The binder, an antibody Fv, covers a surface of sporulation protein YqfC built largely from strands, where exposed hydrophobic side chains lie among lysines. All structures and binding outcomes here are computed, and none is measured experimentally.

Target sequence: MLNVIDNALRDKNYYVCLYDNCVYIYNYEVIISFGKSSIALKACDKKICISGNDLKIKKLMTKELLIEGDIKSVKYE

Starting design: VH: EVQLQQSGPELVKPGASVKMSCKASGYDFEDYIMHWVKQKPGQGLEWIGFIIPDDNLAKYNEKFKGKATLTSDKSSSTAYMELSSLTSKDSAVYYCARFYSDTGDKSYWGQGTTLTVSS VL: DVLMTQTPLSLPVSLGDQASISCRSSQSLRSRNYPDRFEWYLQKPGQSPKLLIYKRDKLYSGVPDRFSGSGSGTDFTLKISRVEAEDLGVYYCFQSDYYPYTFGGGTKLEIK

Co-folded model of the target and the binder:
Amino acid sequence: MLNVIDNALRDKNYYVCLYDNCVYIYNYEVIISFGKSSIALKACDKKICISGNDLKIKKLMTKELLIEGDIKSVKYE
Amino acid sequence: EVQLQQSGPELVKPGASVKMSCKASGYDFEDYIMHWVKQKPGQGLEWIGFIIPDDNLAKYNEKFKGKATLTSDKSSSTAYMELSSLTSKDSAVYYCARFYSDTGDKSYWGQGTTLTVSS
Amino acid sequence: DVLMTQTPLSLPVSLGDQASISCRSSQSLRSRNYPDRFEWYLQKPGQSPKLLIYKRDKLYSGVPDRFSGSGSGTDFTLKISRVEAEDLGVYYCFQSDYYPYTFGGGTKLEIK
């Protein structure tokens, strides 16, 4: 039986939670770029770009990243 | 003109702590990540970690957790690094730097602060 | 950690010679959808490191075009077509694709 949620939890995949005014990333690898209108990061060898206004990193932990601001897009690149 | 001006040389005894500074001018200090790099005499370069000045949030190379503490003061445009429980292994030149890779902008390095830990 | 291994450790040259410096990473630096975050620095005696090459093969502002970078994955090369006296010093490769960021051990370019 194939279970997408079970595979993500077992294999330590990343995930991105989008809320009205913040983006939470679990298991990020590296912050690629930092700016008030755009923050990019790497997770699972992929670039994720968060675009918006007044972006700030509110939490920076070993595996967790919380970005606050006026979020306009989250793109997988 | 962008300048990263680091504090002067330090001579300290083992077991002490030292706090060194990196004053930024010529750009908006809070908009850029500030990195710290160690260089032992006759050896290569080792990345310590960075500070995000606006939020005073730091990320460390695991090798330096518990050894280095990175902070910043937005009002003075100054980044700080404190090294604790000093030993002779901590004797090195320490650089602050703004990396090109962070923003696709310019690369800037301070002149370095020499730390000598001697008994 | 990504181990960056430079060869040679010392490279004696005559002025006007071509020089070639290698850097090997212990794991691939290629990301799926963006250029490698691989750089070359030159450190002259008594100075801080200066950026020469970013994104593996792009010349930083003010760097002469006798410098060139190449490679991909785990193998990277810096070439100097005609060495000048101002090129002497220690060269470092650098990666920022993975934490911790890591430098190579250095290659000293010096006169024979």

Numbering is sequential along each chain and follows no antibody scheme. Binder residues are marked heavy or light; unmarked residues belong to the target. Each mutant is made from the baseline, the best design so far.

## Mutant 1

Light Asn33 to Arg (CDR-L1) with light Tyr98 to Asn (CDR-L3) is predicted to bind about as tightly as the baseline. The arginine keeps the packing and backbone hydrogen bond at Glu77. The smaller light Asn98 loses a hydrogen bond to Asp45 and most contact with Lys42, suggesting that these are dispensable. Neither mutation is kept.

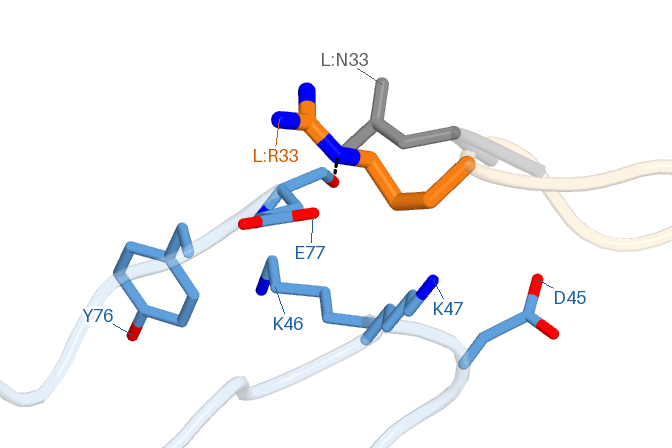
Light Asn33 to Arg near Lys46 and Glu77, with the old side chain gray, the new one orange and target residues blue. Here and below, any dashes link polar atoms that lie close in one sampled model; the text follows the consensus of the predictions, so the two can differ.

## Mutant 2

Benchmarked against the baseline, heavy Ile52 to Trp (CDR-H2) with light Tyr99 to Glu (CDR-L3) ranks lower for predicted binding. The isoleucine lies against Phe34 and Ile57, while the tyrosine covers Glu29 and Val30 and hydrogen-bonds to the Ile31 backbone. The mutant cannot be placed reliably, so crowding by tryptophan and repulsion from Glu29 remain conjectures.

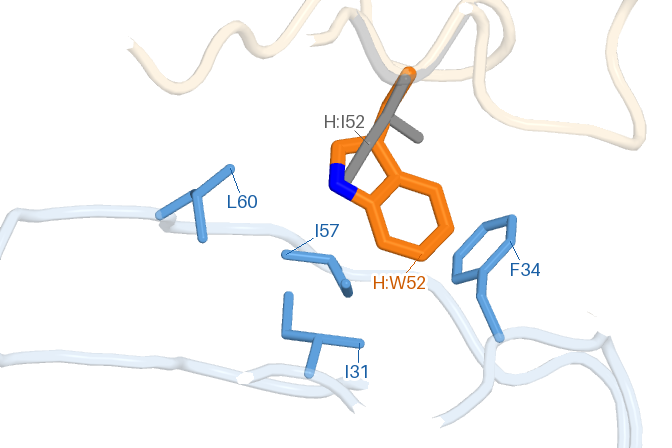
Heavy Ile52 to Trp, overlaid on the baseline pose, near Phe34 and Ile57.

## Mutant 3

In the light Tyr99 to His mutant, predicted recognition of the target is poorer than in the baseline. Its binding geometry is uncertain, but the smaller, more polar ring may fail to reproduce tyrosine's packing and its reach to the Ile31 backbone.

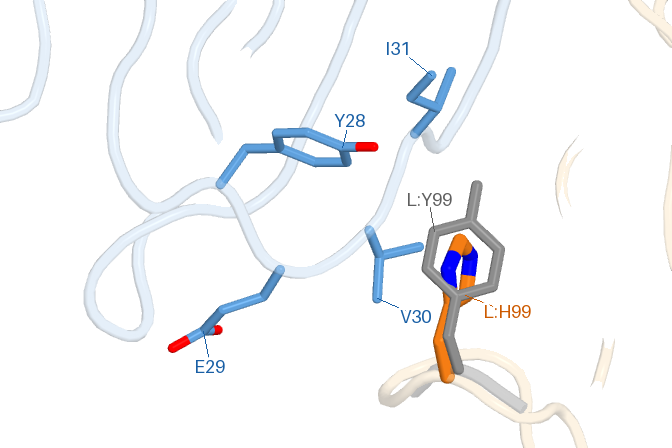
Light Tyr99 to His near Glu29, Val30 and Ile31.

## Mutant 4

Heavy Glu30 to Thr (CDR-H1) with heavy Gly104 to Glu (CDR-H3) is flagged for a predicted affinity gain. Neither original residue has a steady contact; both replacements graze Phe34, and the threonine also brushes Lys36. The benefit may be indirect: heavy Ser101 now meets Ser33, heavy Asp102 forms a salt bridge with Lys47, and heavy Thr103 bonds to the Phe34 backbone, although the light chain loses polar links to Glu77 and Lys42. Both mutations are kept.

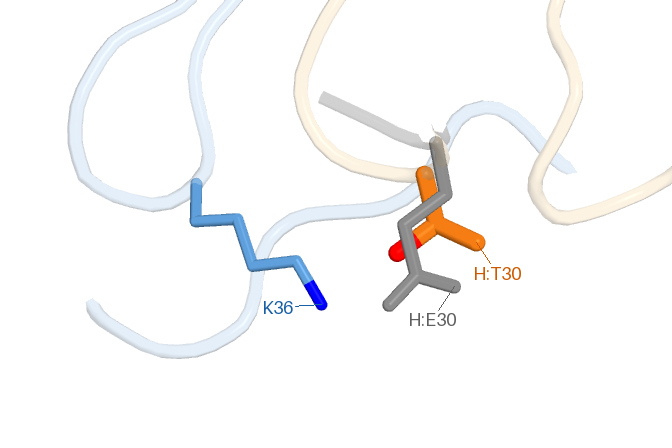
Heavy Glu30 to Thr near Lys36.

## Mutant 5

With light Asp97 to Ser (CDR-L3), predicted target binding is roughly preserved. The aspartate's backbone hydrogen bond to Lys42 gives way to marginal contact with Val30 and Lys42. New contacts from light Arg32 to Asp45 and Lys46 may compensate. The baseline stands.

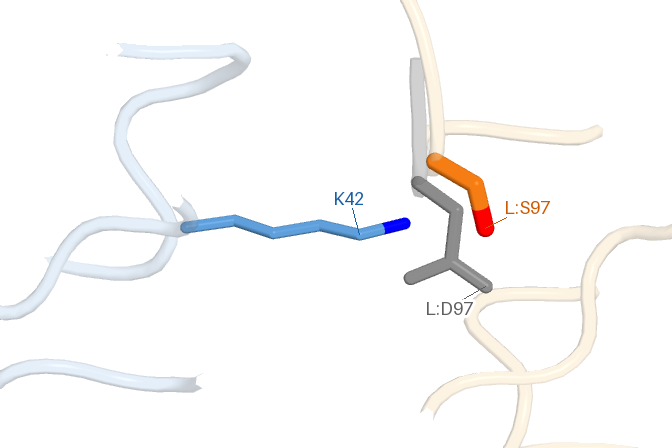
Light Asp97 to Ser near Lys42.

## Mutant 6

Heavy Ile33 to Leu (CDR-H1) with heavy Ser101 to Asn (CDR-H3) is expected to make a tighter binder than the baseline. The positions retain their respective partners, Phe34 and Ser33. Elsewhere, heavy Thr30 gains a hydrogen bond to Lys36, heavy Ile52 reaches Leu60 and heavy Asp102 reaches Ile32, while heavy Thr103 releases Phe34. A better overall fit is plausible, though neither mutation can be credited alone. Both are carried forward.

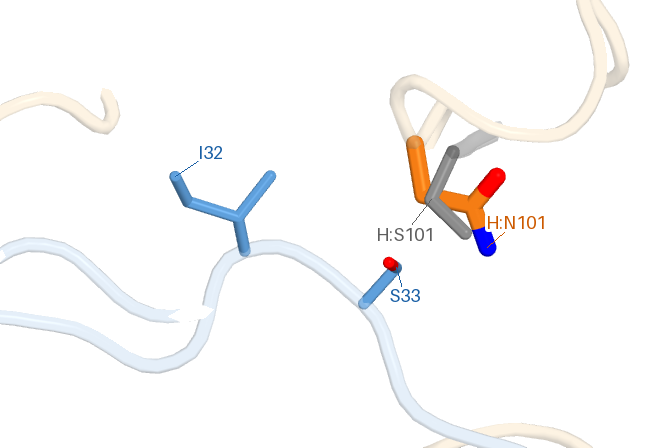
Heavy Ser101 to Asn near Ile32 and Ser33.

## Mutant 7

Against the baseline, heavy Tyr32 to Val (CDR-H1) with heavy Asp102 to Val (CDR-H3) ranks lower for computed binding. Heavy position 32 only skims Phe34 with either residue. Heavy Val102 loses both the Ile32 packing and the Lys47 salt bridge, making it the likelier cause.

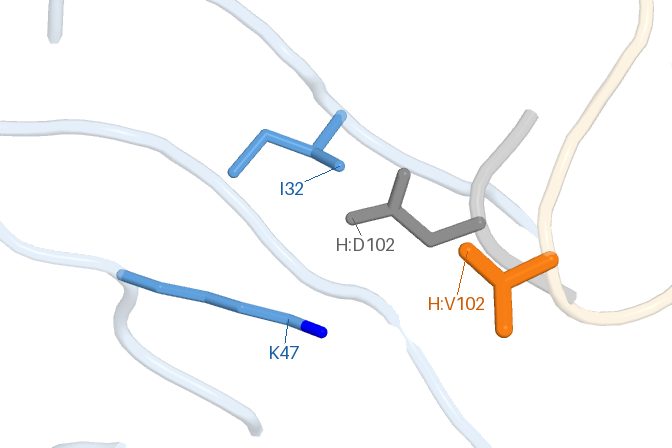
Heavy Asp102 to Val near Ile32 and Lys47.

## Mutant 8

In the light Tyr34 to Trp mutant (CDR-L1), modelled recognition is poorer than in the baseline. The larger ring adds packing against Ile32 and Lys47 but loses tyrosine's hydrogen bond to Lys42. Neighbouring light Asn33 also releases the Asp45 backbone, so the extra bulk may disturb the loop's fit.

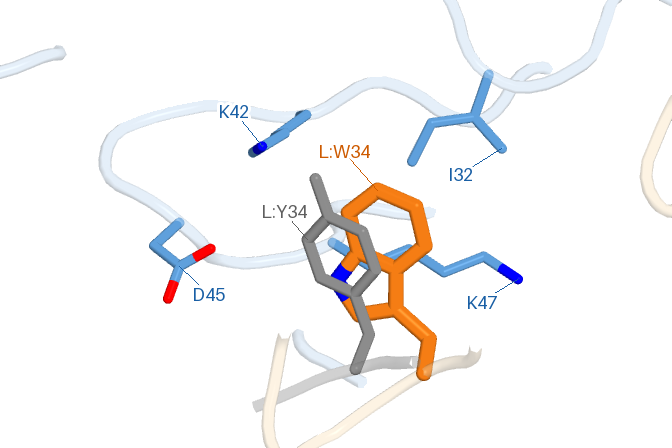
Light Tyr34 to Trp near Ile32, Lys42 and Lys47.

## Mutant 9

Heavy Asp102 to Met is flagged for a predicted affinity loss. Methionine rests against Ser33, Ala40 and Lys47, but leaves Ile32 and cannot form the aspartate's salt bridge. Together with mutant 7, this suggests that a negative charge near Lys47 is worth more than hydrophobic contact.

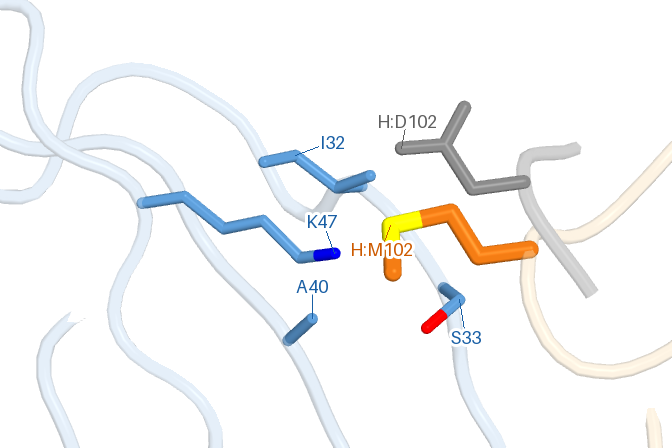
Heavy Asp102 to Met near Ser33, Ala40 and Lys47.

## Mutant 10

With heavy Tyr32 to Gln and heavy Phe50 to Arg (CDR-H2), predicted binding is diminished. The glutamine, like the tyrosine, hardly reaches Phe34. The arginine trades phenylalanine's packing against Leu60 for a glancing contact with Ile31, and heavy Ile52 and heavy Leu57 also lose Leu60. A charge probably suits this hydrophobic cluster poorly.

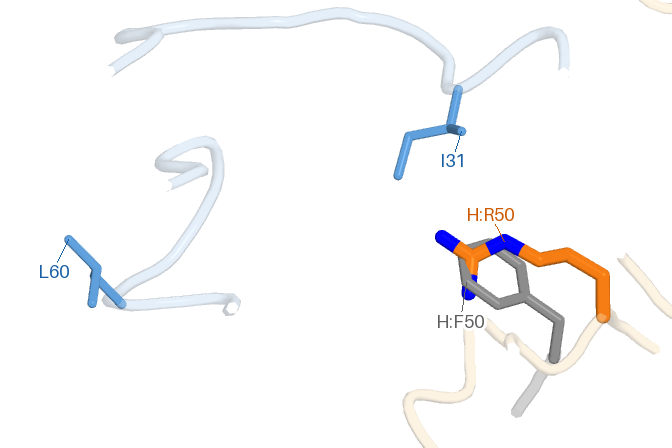
Heavy Phe50 to Arg near Ile31 and Leu60.

## Mutant 11

Light Arg37 to Leu (CDR-L1) is predicted to leave binding neither clearly tighter nor looser. Both side chains lie against Ile32, suggesting that nonpolar contact suffices here without the charge. The baseline is unchanged.

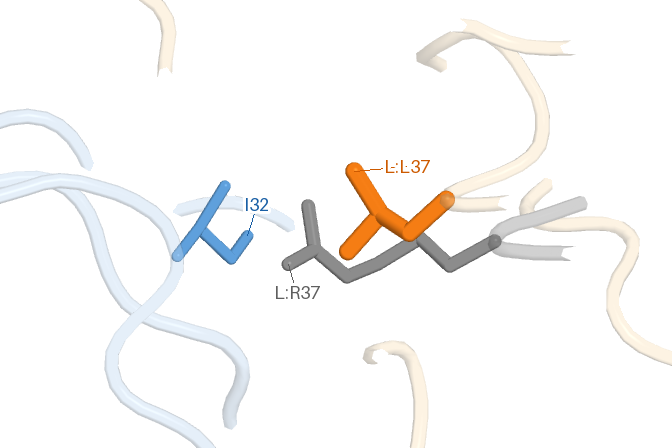
Light Arg37 to Leu near Ile32.

## Mutant 12

Benchmarked against the baseline, light Tyr98 to Lys ranks higher for predicted binding. Tyrosine grazes Val30 and Lys42, and lysine only Val30, so direct contacts do not explain the gain. Light Ser31 replaces light Tyr34 as a hydrogen-bond partner of Lys42, and heavy Asp31 gains contacts with Gly35 and the Lys36 backbone. The mutation is kept.

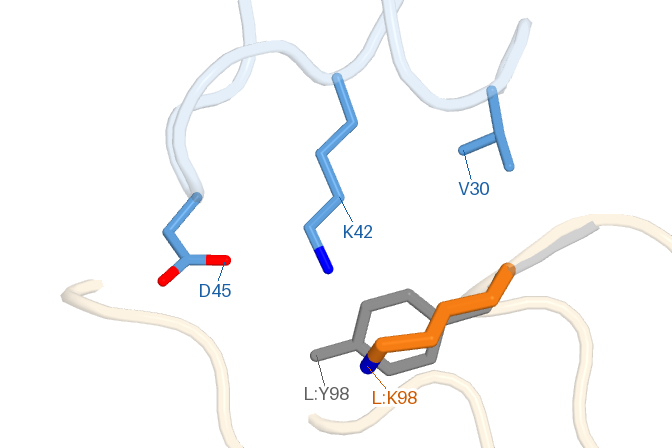
Light Tyr98 to Lys near Val30, Lys42 and Asp45.

## Mutant 13

With heavy Asp102 to Thr and light Tyr99 to Pro, predicted recognition is far poorer than in the baseline. No dependable structure of the complex emerges. Threonine lacks the charge that pairs with Lys47, and proline lacks the aromatic ring covering Glu29 and Val30, so two anchors may fail together.

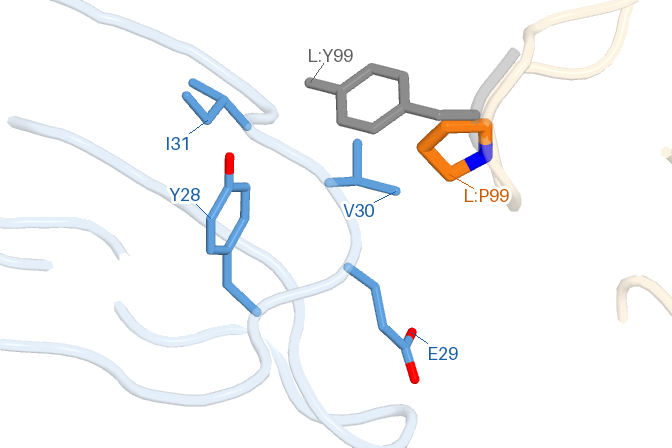
Light Tyr99 to Pro near Glu29, Val30 and Ile31.

## Mutant 14

Heavy Asp55 to Ser (CDR-H2) with light Tyr99 to Phe is flagged for a computed affinity loss. Serine keeps the hydrogen bond to the Ile57 backbone but loses packing against Lys56 and Ile57. Phenylalanine keeps the ring contacts but, lacking a hydroxyl, loses the bond to Ile31. Either loss could be responsible.

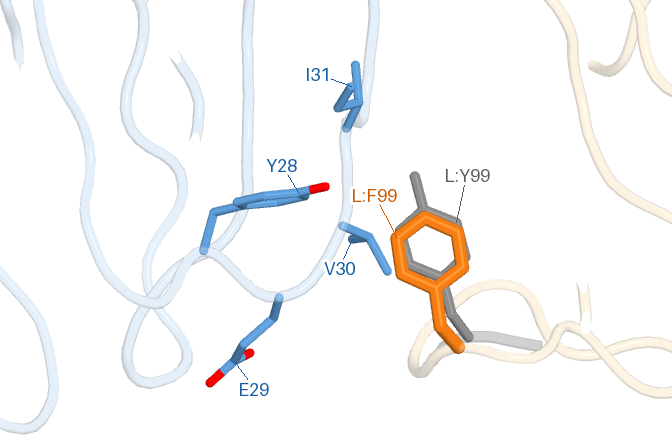
Light Tyr99 to Phe near Glu29, Val30 and Ile31.

## Mutant 15

With heavy Phe99 to Asn and heavy Thr103 to Arg, both in CDR-H3, predicted binding is enhanced. Heavy position 99 has no steady target contact before or after. Where threonine only brushes Ser33, arginine hydrogen-bonds to the Phe34 backbone, and heavy Asp102 gains packing and a backbone hydrogen bond with Ser33. A firmer hold on this strand may outweigh losses that include heavy Asp31's salt bridge to Lys36. The pair is kept.

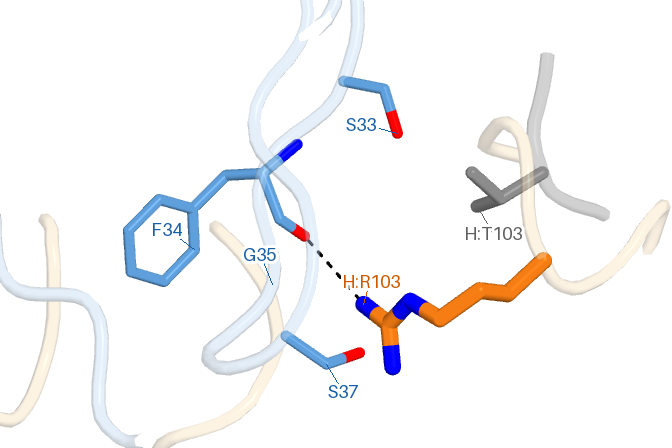
Heavy Thr103 to Arg near Ser33, Phe34 and Gly35.

## Mutant 16

Light Tyr34 to Trp with light Tyr99 to Glu is expected to make a much looser binder than the baseline. Tryptophan retains Ile32, Lys42 and Lys47 but loses Lys46. Glutamate gives up the ring packing and the Ile31 hydrogen bond, and places a like charge near Glu29. The two penalties probably compound, and neither mutation is kept.

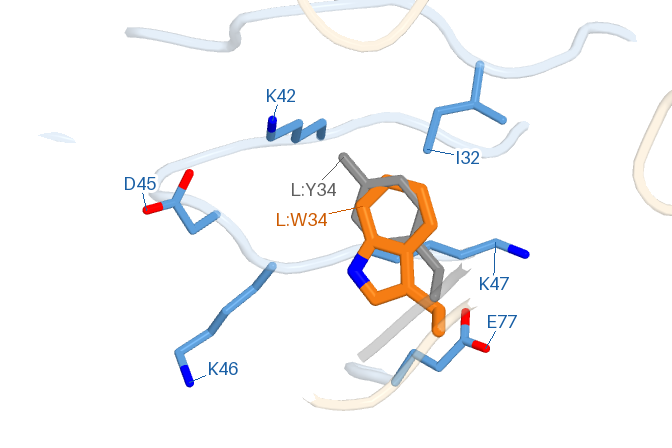
Light Tyr34 to Trp near Ile32, Lys42, Lys46 and Lys47.

## Final design

Mutant 15 is the best design overall, with a confidently modelled interface and far better predicted binding than the start. It combines the mutations of mutants 4, 6, 12 and 15.

Final sequence: VH: EVQLQQSGPELVKPGASVKMSCKASGYDFTDYLMHWVKQKPGQGLEWIGFIIPDDNLAKYNEKFKGKATLTSDKSSSTAYMELSSLTSKDSAVYYCARNYNDREDKSYWGQGTTLTVSS VL: DVLMTQTPLSLPVSLGDQASISCRSSQSLRSRNYPDRFEWYLQKPGQSPKLLIYKRDKLYSGVPDRFSGSGSGTDFTLKISRVEAEDLGVYYCFQSDKYPYTFGGGTKLEIK

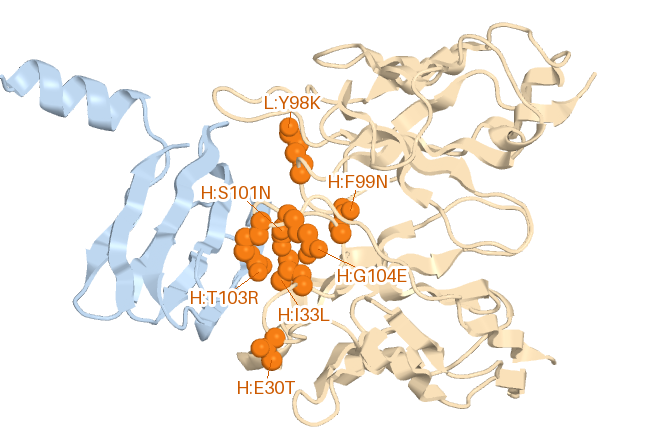
The final complex, with the target pale blue, the binder pale orange and side chains that differ from the start as orange spheres.

## What the target favors

The predictions favor hydrophobic side chains at heavy positions 33, 50, 52 and 57, facing Phe34, Ile57 and Leu60. Around them, acidic residues pair with lysines: heavy Asp102 with Lys47 and, though untested by mutation, heavy Asp54 with Lys56 and heavy Asp28 with Lys36. Tyrosine is preferred at light positions 34 and 99, the latter combining ring packing with a hydrogen bond to the Ile31 backbone. Gains come mostly from changing lightly engaged positions, and accompany new hydrogen bonds along Ser33 to Lys36.

Light positions 33, 37, 97 and 98 appear tolerant of the substitutions tried. The predictions argue against replacing light Tyr99, neutralizing heavy Asp102, enlarging light Tyr34 and, less directly, putting charge or extra bulk into the hydrophobic CDR-H2 cluster.